# Nanobody design against a dinitrogenase iron-molybdenum cofactor biosynthesis protein

The target was a bacterial dinitrogenase iron-molybdenum cofactor biosynthesis protein, or possibly one domain of it.

Target sequence: MKVIVTSEGKNLDSKVDQRFGRAKYFMLVDTDTMEYQVIDNEAVSQGGGAGVKAAQITIDSGAKVLLTGNVGPNAYEVLKSGGMDIIVGVNGTIREAIQKFKSGELKSEGGPNVASHHGLQ

Starting nanobody sequence: QVQLQESGGGLVQPGGSLRLSCAASGSTSNIYIMGWYRQVPGKERELVATIHKRGRTYFADSARGRFTISRGNAKNTVYLQMNNLKPEDTAVYYCWSLELGDEPTKTWGQGTQVTVSS

Modelled complex:
């Protein structure tokens, strides 16, 4: 299964980036093989709309599941509209997050966990 | 500039079917997602179904298994086929699009009324 994770760095021992729209990288991980691709987040430099642009990038990656820290309401709406399963509040390293996802320890949230005016969206 | 025009709403008995159409016009080349929201008076709009430009679809739980979403041959028209309609489906249905360009842009149609009543 392909899962996308917001990341502060470029390898599986990097920390999950707690910001969705302004994450440094997206890590597209095959959970069966643990092979991965690093995608630069082009939205990080945008003044407004970063969450929507980040959502486009993650939907276009082909991942079915997003693991991240915080998602604002505008980004959440676009991600859901694109058919993404969204798991928020994810901590630790990318490797740890993927292991928790594979074990069933992580559950989808019912909505956004950051108000839009808090600037991450 | 994208404009969206809905059609196909109306009155139908429970268990019946309706097909909504949404025609997009104007500068449509950057449309990324199209779909449908609905709104019951006094409540917030809720997502019903979407279709991504590459064909990936999403359905809210209330629509899953009863509704289908598709594009027309020219790709500028989106259809919502609604089967086995229930009184709870009564709402104004809004076509919606997300346009991608230098800045993401949302566009809404004017809405079409669907009424399911015996």
């Amino acid at each position: 299964m392909k899962v996308i994770v917001t990341s502060e760095g470029k390898n599986l021992d990097s920390k999950v980036d707690q910001r969705f729209g302004r994450a440094k990288y997206f890590m597209l991980v095959d959970t069966d093989t643990m092979e991965y691709q690093v995608i630069d987040n082009e939205a990080v430099s945008q003044g407004g709309g970063a969450g929507v642009k980040a959502a486009q990038i993650t939907i276009d990656s082909g991942a079915k599941v997003l693991l991240t820290g915080n998602v604002g309401p505008n980004a959440y709406e676009v991600l859901k509209s694109g058919g993404m399963d969204i798991i928020v509040g994810v901590n630790g390293t990318i490797r740890e997050a993927i292991q928790k996802f594979k074990s069933g320890e992580l559950k989808s949230e019912g909505g956004p966990n950051v108000a839009s005016h808090h600037g991450l969206q | 500039q994208v404009q969206l025009q809905e059609s196909g709403g109306g009155l139908v008995q429970p268990g019946g079917s309706l097909r909504l159409s949404c025609a997009a016009s104007g500068s449509t080349s950057n449309i990324y997602i199209m779909g449908w929201y609905r709104q019951v008076p006094g409540k917030e709009r809720e997502l019903v179904a979407t279709i991504h430009k590459r064909g990936r679809t999403y359905f809210a739980d209330s629509a899953r298994g009863r509704f289908t979403i598709s594009r027309g041959n020219a790709k500028n028209t989106v259809y919502l086929q609604m089967n086995n309609l229930k009184p709870e489906d009564t709402a104004v249905y809004y076509c919606w699009s997300l346009e991608l360009g230098d800045e993401p842009t949302k566009t809404w149609g004017q809405g079409t009324q669907v009424t399911v009543s015996s």

The site on the target spanned two helical stretches, one bearing V52, Q56, I59 and D60 and the other N74, E77, V78 and K80 to G82, along with neighboring loops. Numbering runs sequentially along each chain.

All structures and binding effects described here were computed, not measured. Each variant was built on, and compared with, the best design up to that point, called the template.

## Y32N

Incorporating Y32N in CDR1 was predicted to reduce affinity. The tyrosine had rested against target Q56, I59 and D60, hydrogen bonding to D60 and the Q56 backbone. The variant could not be placed reliably, so asparagine's contacts were unknown, and Y32 stayed.

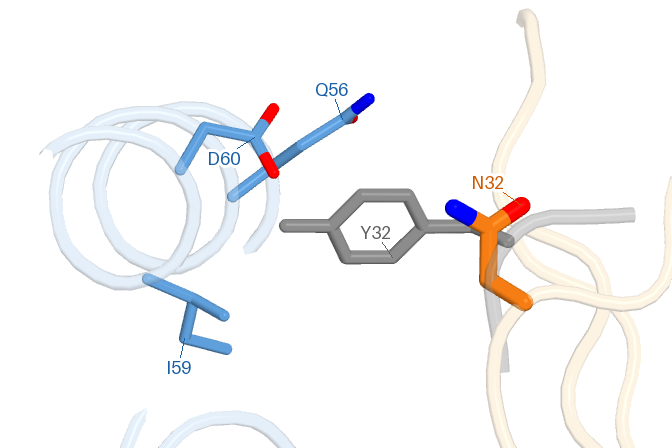
Y32N is shown with the old side chain in gray, the new one in orange and target Q56, I59 and D60 in blue. Here and below, any dashes link polar atoms that lie close in one sampled model; only those that persist from model to model count as bonds in the text.

## R56Y

For predicted binding, R56Y in CDR2 was harmful. Although close to the positive target K64, arginine had hydrogen bonded to the target backbone at A63 and G82. Tyrosine gave no trustworthy model of the complex and was dropped.

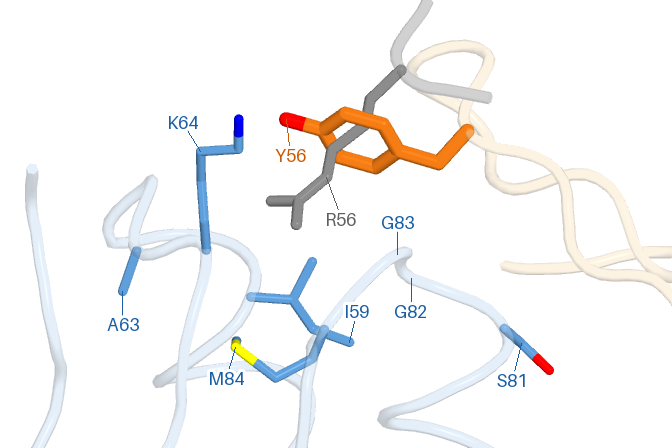
R56Y is shown with target residues including A63, K64 and G82.

## L100N

L100N in CDR3 left modelled binding about where it was. Leucine had leaned on target Q56, which asparagine only grazed, suggesting that this contact mattered little in the starting design. The template kept L100.

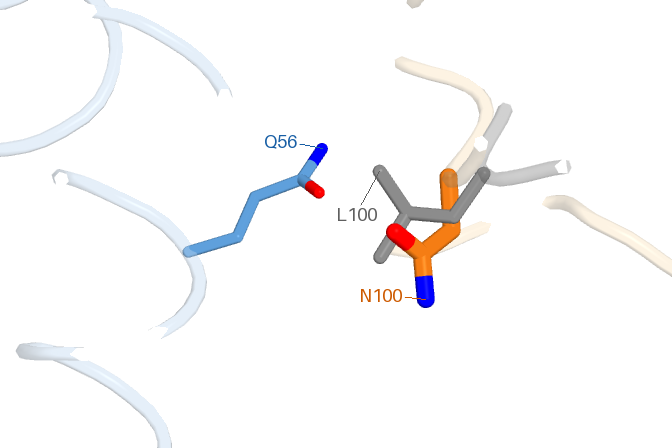
L100N is shown with target Q56.

## I33V

Incorporating I33V in CDR1 was not expected to alter affinity appreciably. The shorter valine gave up most of the contact with target S81, apparently at little cost. I33 was retained.

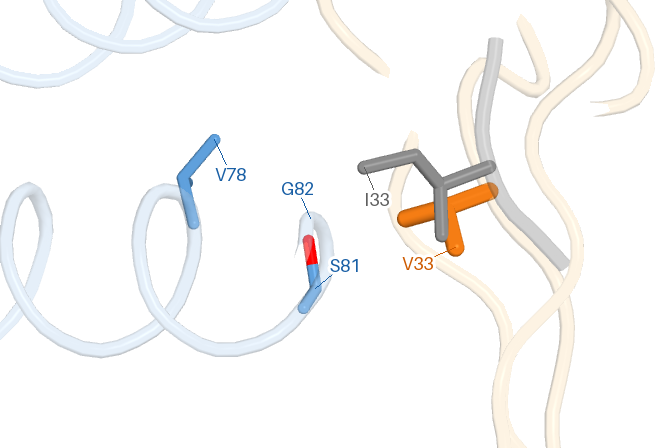
I33V is shown with target V78, S81 and G82.

## Y58H

For computed binding, Y58H in CDR2 was beneficial. The smaller ring left target K80 but stayed against G83. New packing appeared between binder R56, L100 and P104 and target G62, V52 and N74, respectively, so histidine may have let the nanobody settle more closely. It entered the template.

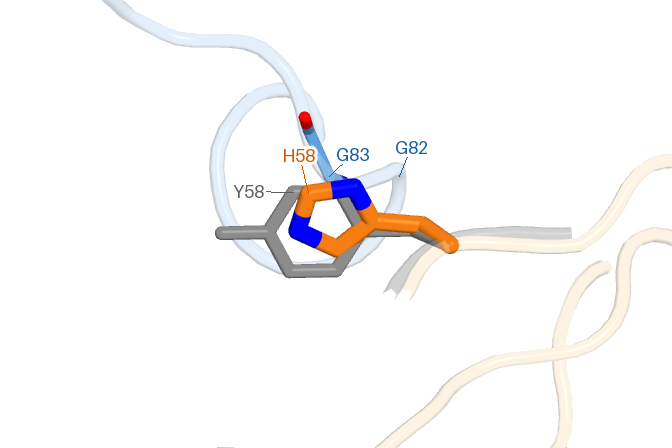
Y58H is shown with target G82 and G83, the old binder overlaid on the new pose.

## H52T

H52T in CDR2 greatly improved predicted binding. Histidine's hydrogen bond to target D60 disappeared, and threonine merely brushed target I59. However, binder R56 gained a hydrogen bond to the target G82 backbone while leaving target G62 and the like-charged K64. The benefit was plausibly indirect, with a smaller neighbor allowing a better arginine position. T52 was carried forward.

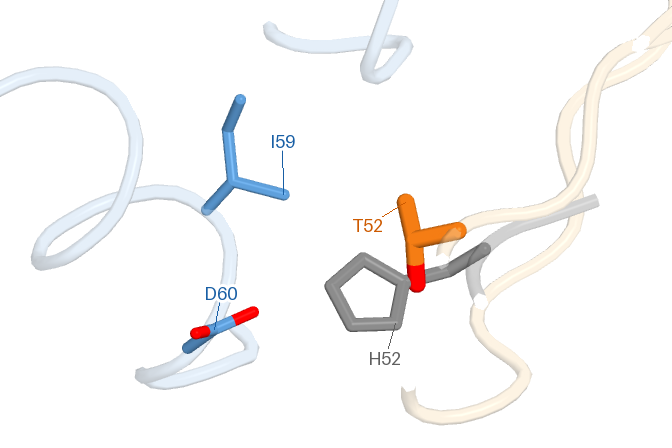
H52T is shown with target I59 and D60.

## R56K

Incorporating R56K was predicted to lower affinity. In this template, arginine lay against target I59 and hydrogen bonded to the target backbone at I59, A63 and G82. Lysine only skimmed target I59, D60 and G62. Positive charge alone seemed unable to replace arginine's broad, hydrogen-donating guanidinium group, and R56 stayed.

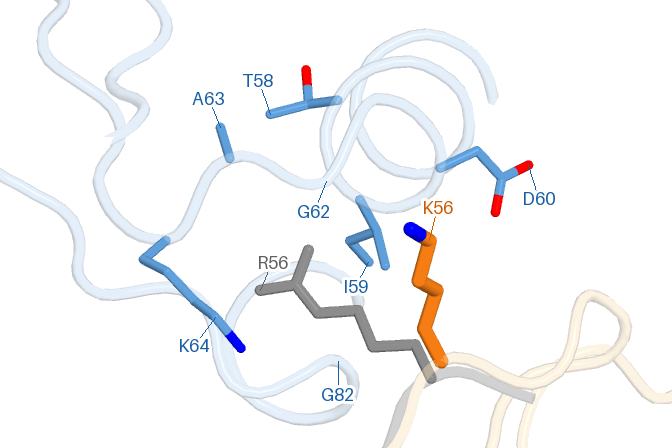
R56K is shown with target residues including I59, D60, G62, A63 and G82.

## E103N

For modelled binding, E103N in CDR3 was detrimental. Glutamate had packed against target N74, whereas asparagine hydrogen bonded to it. These contacts did not explain the decline. The template kept E103.

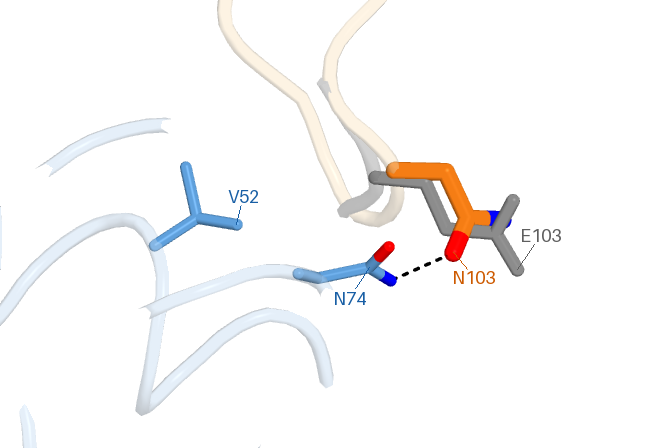
E103N is shown with target V52 and N74.

## R56D

R56D impaired computed binding. Aspartate lost arginine's bonds to the target backbone and put a negative charge near target D60, probably causing repulsion. Binder T50 also lost its bond to target S81. New hydrogen bonds from binder Y32 and T57 evidently did not compensate, and the variant was set aside.

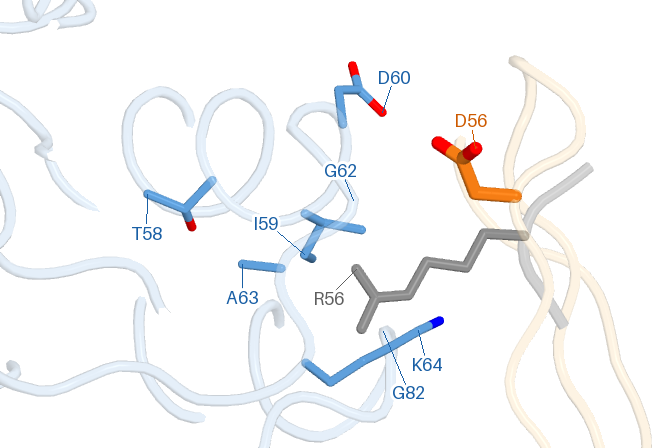
R56D is shown with target residues including I59, D60, A63, K64 and G82.

## Y32G and T50S

Incorporating Y32G with T50S was predicted to reduce affinity sharply. Glycine kept no stable contact where the ring had covered target Q56, I59 and D60, and binder R56 lost its bonds to target A63 and G82. In CDR2, serine preserved threonine's hydrogen bond to the target S81 backbone. That pointed toward Y32G, although the pair did not isolate it. Neither substitution was kept.

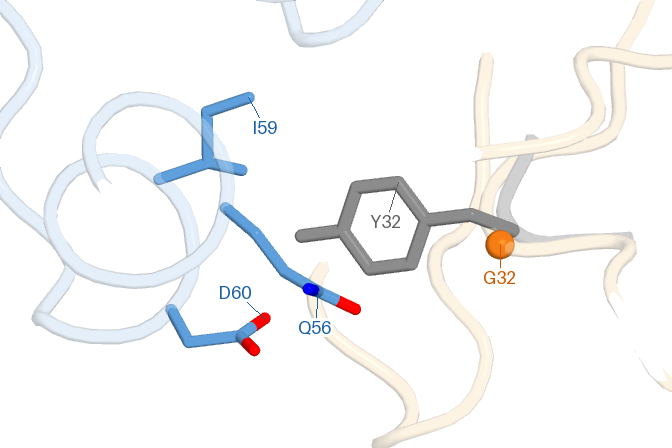
Y32G is shown with target Q56, I59 and D60.

## L100E and E103I

For predicted binding, L100E with E103I was very harmful. Leucine by now contacted target V52, Q56 and V78, but glutamate scarcely reached Q56, and its charge was probably a poor match for the valines. I103 did not maintain the contact with target N74. Hydrogen bonds elsewhere also rearranged, and the separate effects were unresolved. The template stood.

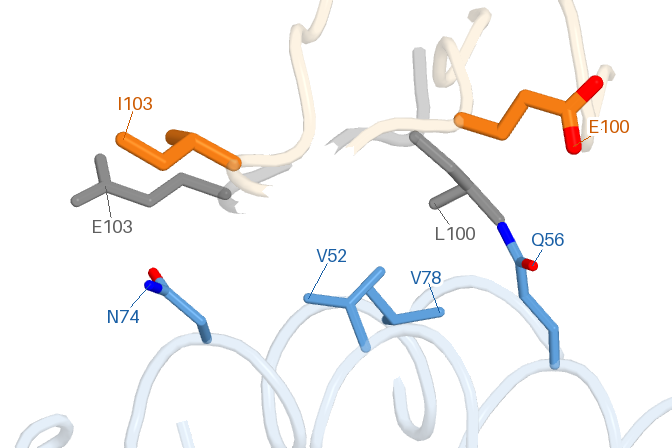
L100E and E103I are shown with target V52, Q56, N74 and V78.

## Y32N on the updated template

Y32N, now alongside H58 and T52, severely impaired modelled binding. Asparagine made only glancing contact with target Q56, in place of tyrosine's packing and its bond to target D60. Binder R56 also lost its bonds to the target backbone, suggesting that the ring helped hold CDR2 in position. Y32 remained.

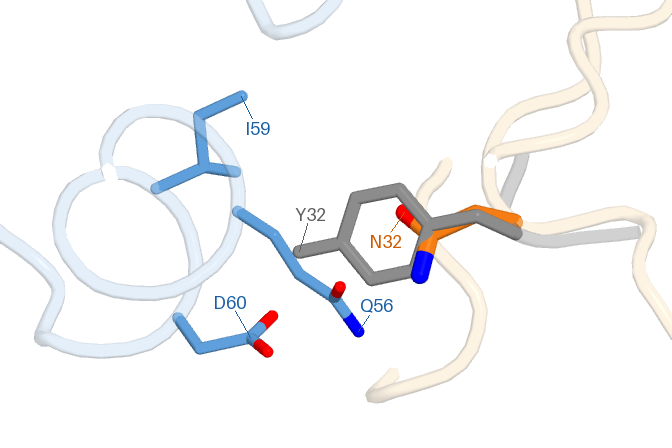
Y32N is shown with target Q56, I59 and D60.

## W96F and P104L

Incorporating W96F and P104L in CDR3 was predicted to boost affinity. Phenylalanine largely withdrew from target S81, while leucine kept proline's contacts with target V52, N74 and V78 and added E77. Binder Y32 reached target V78, and binder D102 formed a backbone-to-backbone hydrogen bond with target G49. Replacing the rigid proline may have let the loop fit better, but neither substitution was tested alone. Both joined the template.

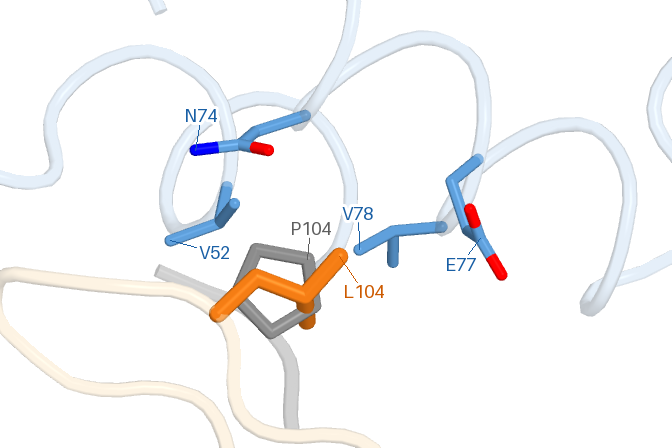
P104L is shown with target V52, N74, E77 and V78.

## D102H and K106E

For computed binding, D102H with K106E in CDR3 was strongly detrimental. H102 lost the backbone bond to target G49, and E106 replaced a salt bridge to target E77 with a likely repulsion. Binder Y32 and L104 also lost some packing. Either substitution could have been responsible, and both were discarded.

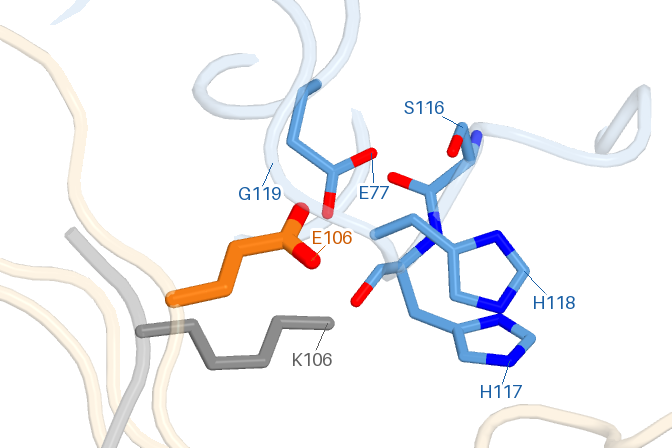
K106E is shown with target E77 and S116 to G119.

## Y32K

Y32K greatly weakened predicted binding. Tyrosine had spanned target Q56, I59, D60 and V78, whereas lysine hardly met Q56. Although binder R54 gained a salt bridge to target D60, a flexible charged chain appeared to be no substitute for the ring. The template was unchanged.

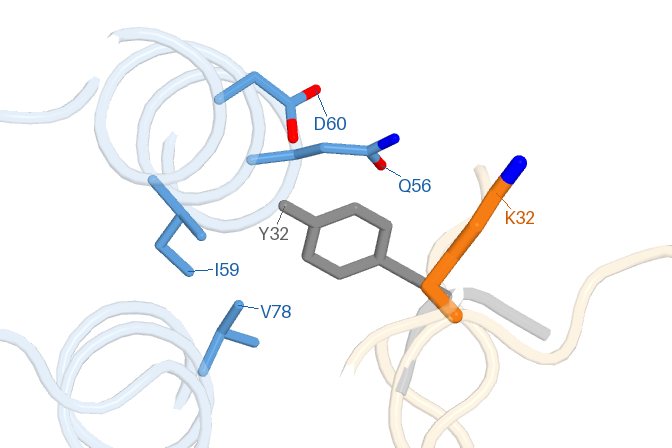
Y32K is shown with target Q56, I59, D60 and V78.

## T50V

Incorporating T50V was expected to reduce affinity. Valine resembles threonine in size but lacks the hydroxyl, and it lay against target G82 instead of bonding to the S81 backbone. The pose shifted and binder Y32 left target I59 and V78, suggesting that the hydroxyl had helped align the interface. T50 stayed.

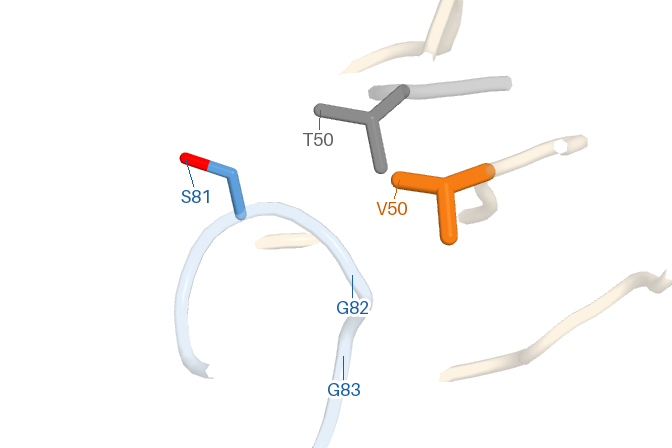
T50V is shown with target S81, G82 and G83.

## The design with H52T, Y58H, W96F and P104L

The best design carried these four substitutions. It was predicted to bind far better than the starting nanobody, and its interface was modelled with confidence.

Final sequence: QVQLQESGGGLVQPGGSLRLSCAASGSTSNIYIMGWYRQVPGKERELVATITKRGRTHFADSARGRFTISRGNAKNTVYLQMNNLKPEDTAVYYCFSLELGDELTKTWGQGTQVTVSS

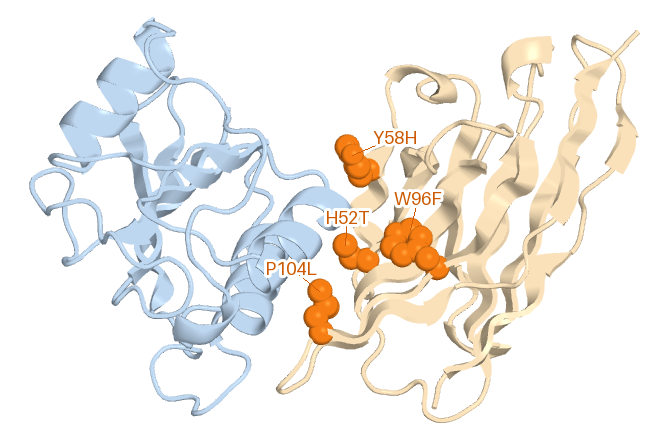
The final complex is shown with the target in pale blue, the binder in pale orange and side chains that differ from the start as orange spheres.

## What this target wants from a binder

The predictions favored tyrosine at binder position 32, spanning both target helices and bonding to D60, and arginine at 56, donating hydrogen bonds to the target backbone. Nearby, they favored a hydroxyl at 50 for the target S81 backbone, and the smaller threonine and histidine at 52 and 58.

In CDR3, the favored arrangement placed leucines at 98, 100 and 104 over the hydrophobic patch of target V52 and V78, the D102 backbone against target G49, and K106 opposite target E77. Support for these came from modelled contacts and paired substitutions, so their individual weights were less certain.

The predictions argued against small or charged residues at binder position 32, replacing R56 even with lysine, removing the hydroxyl at 50, asparagine at 103, and acidic residues at 56 or 106, where they faced target D60 and E77.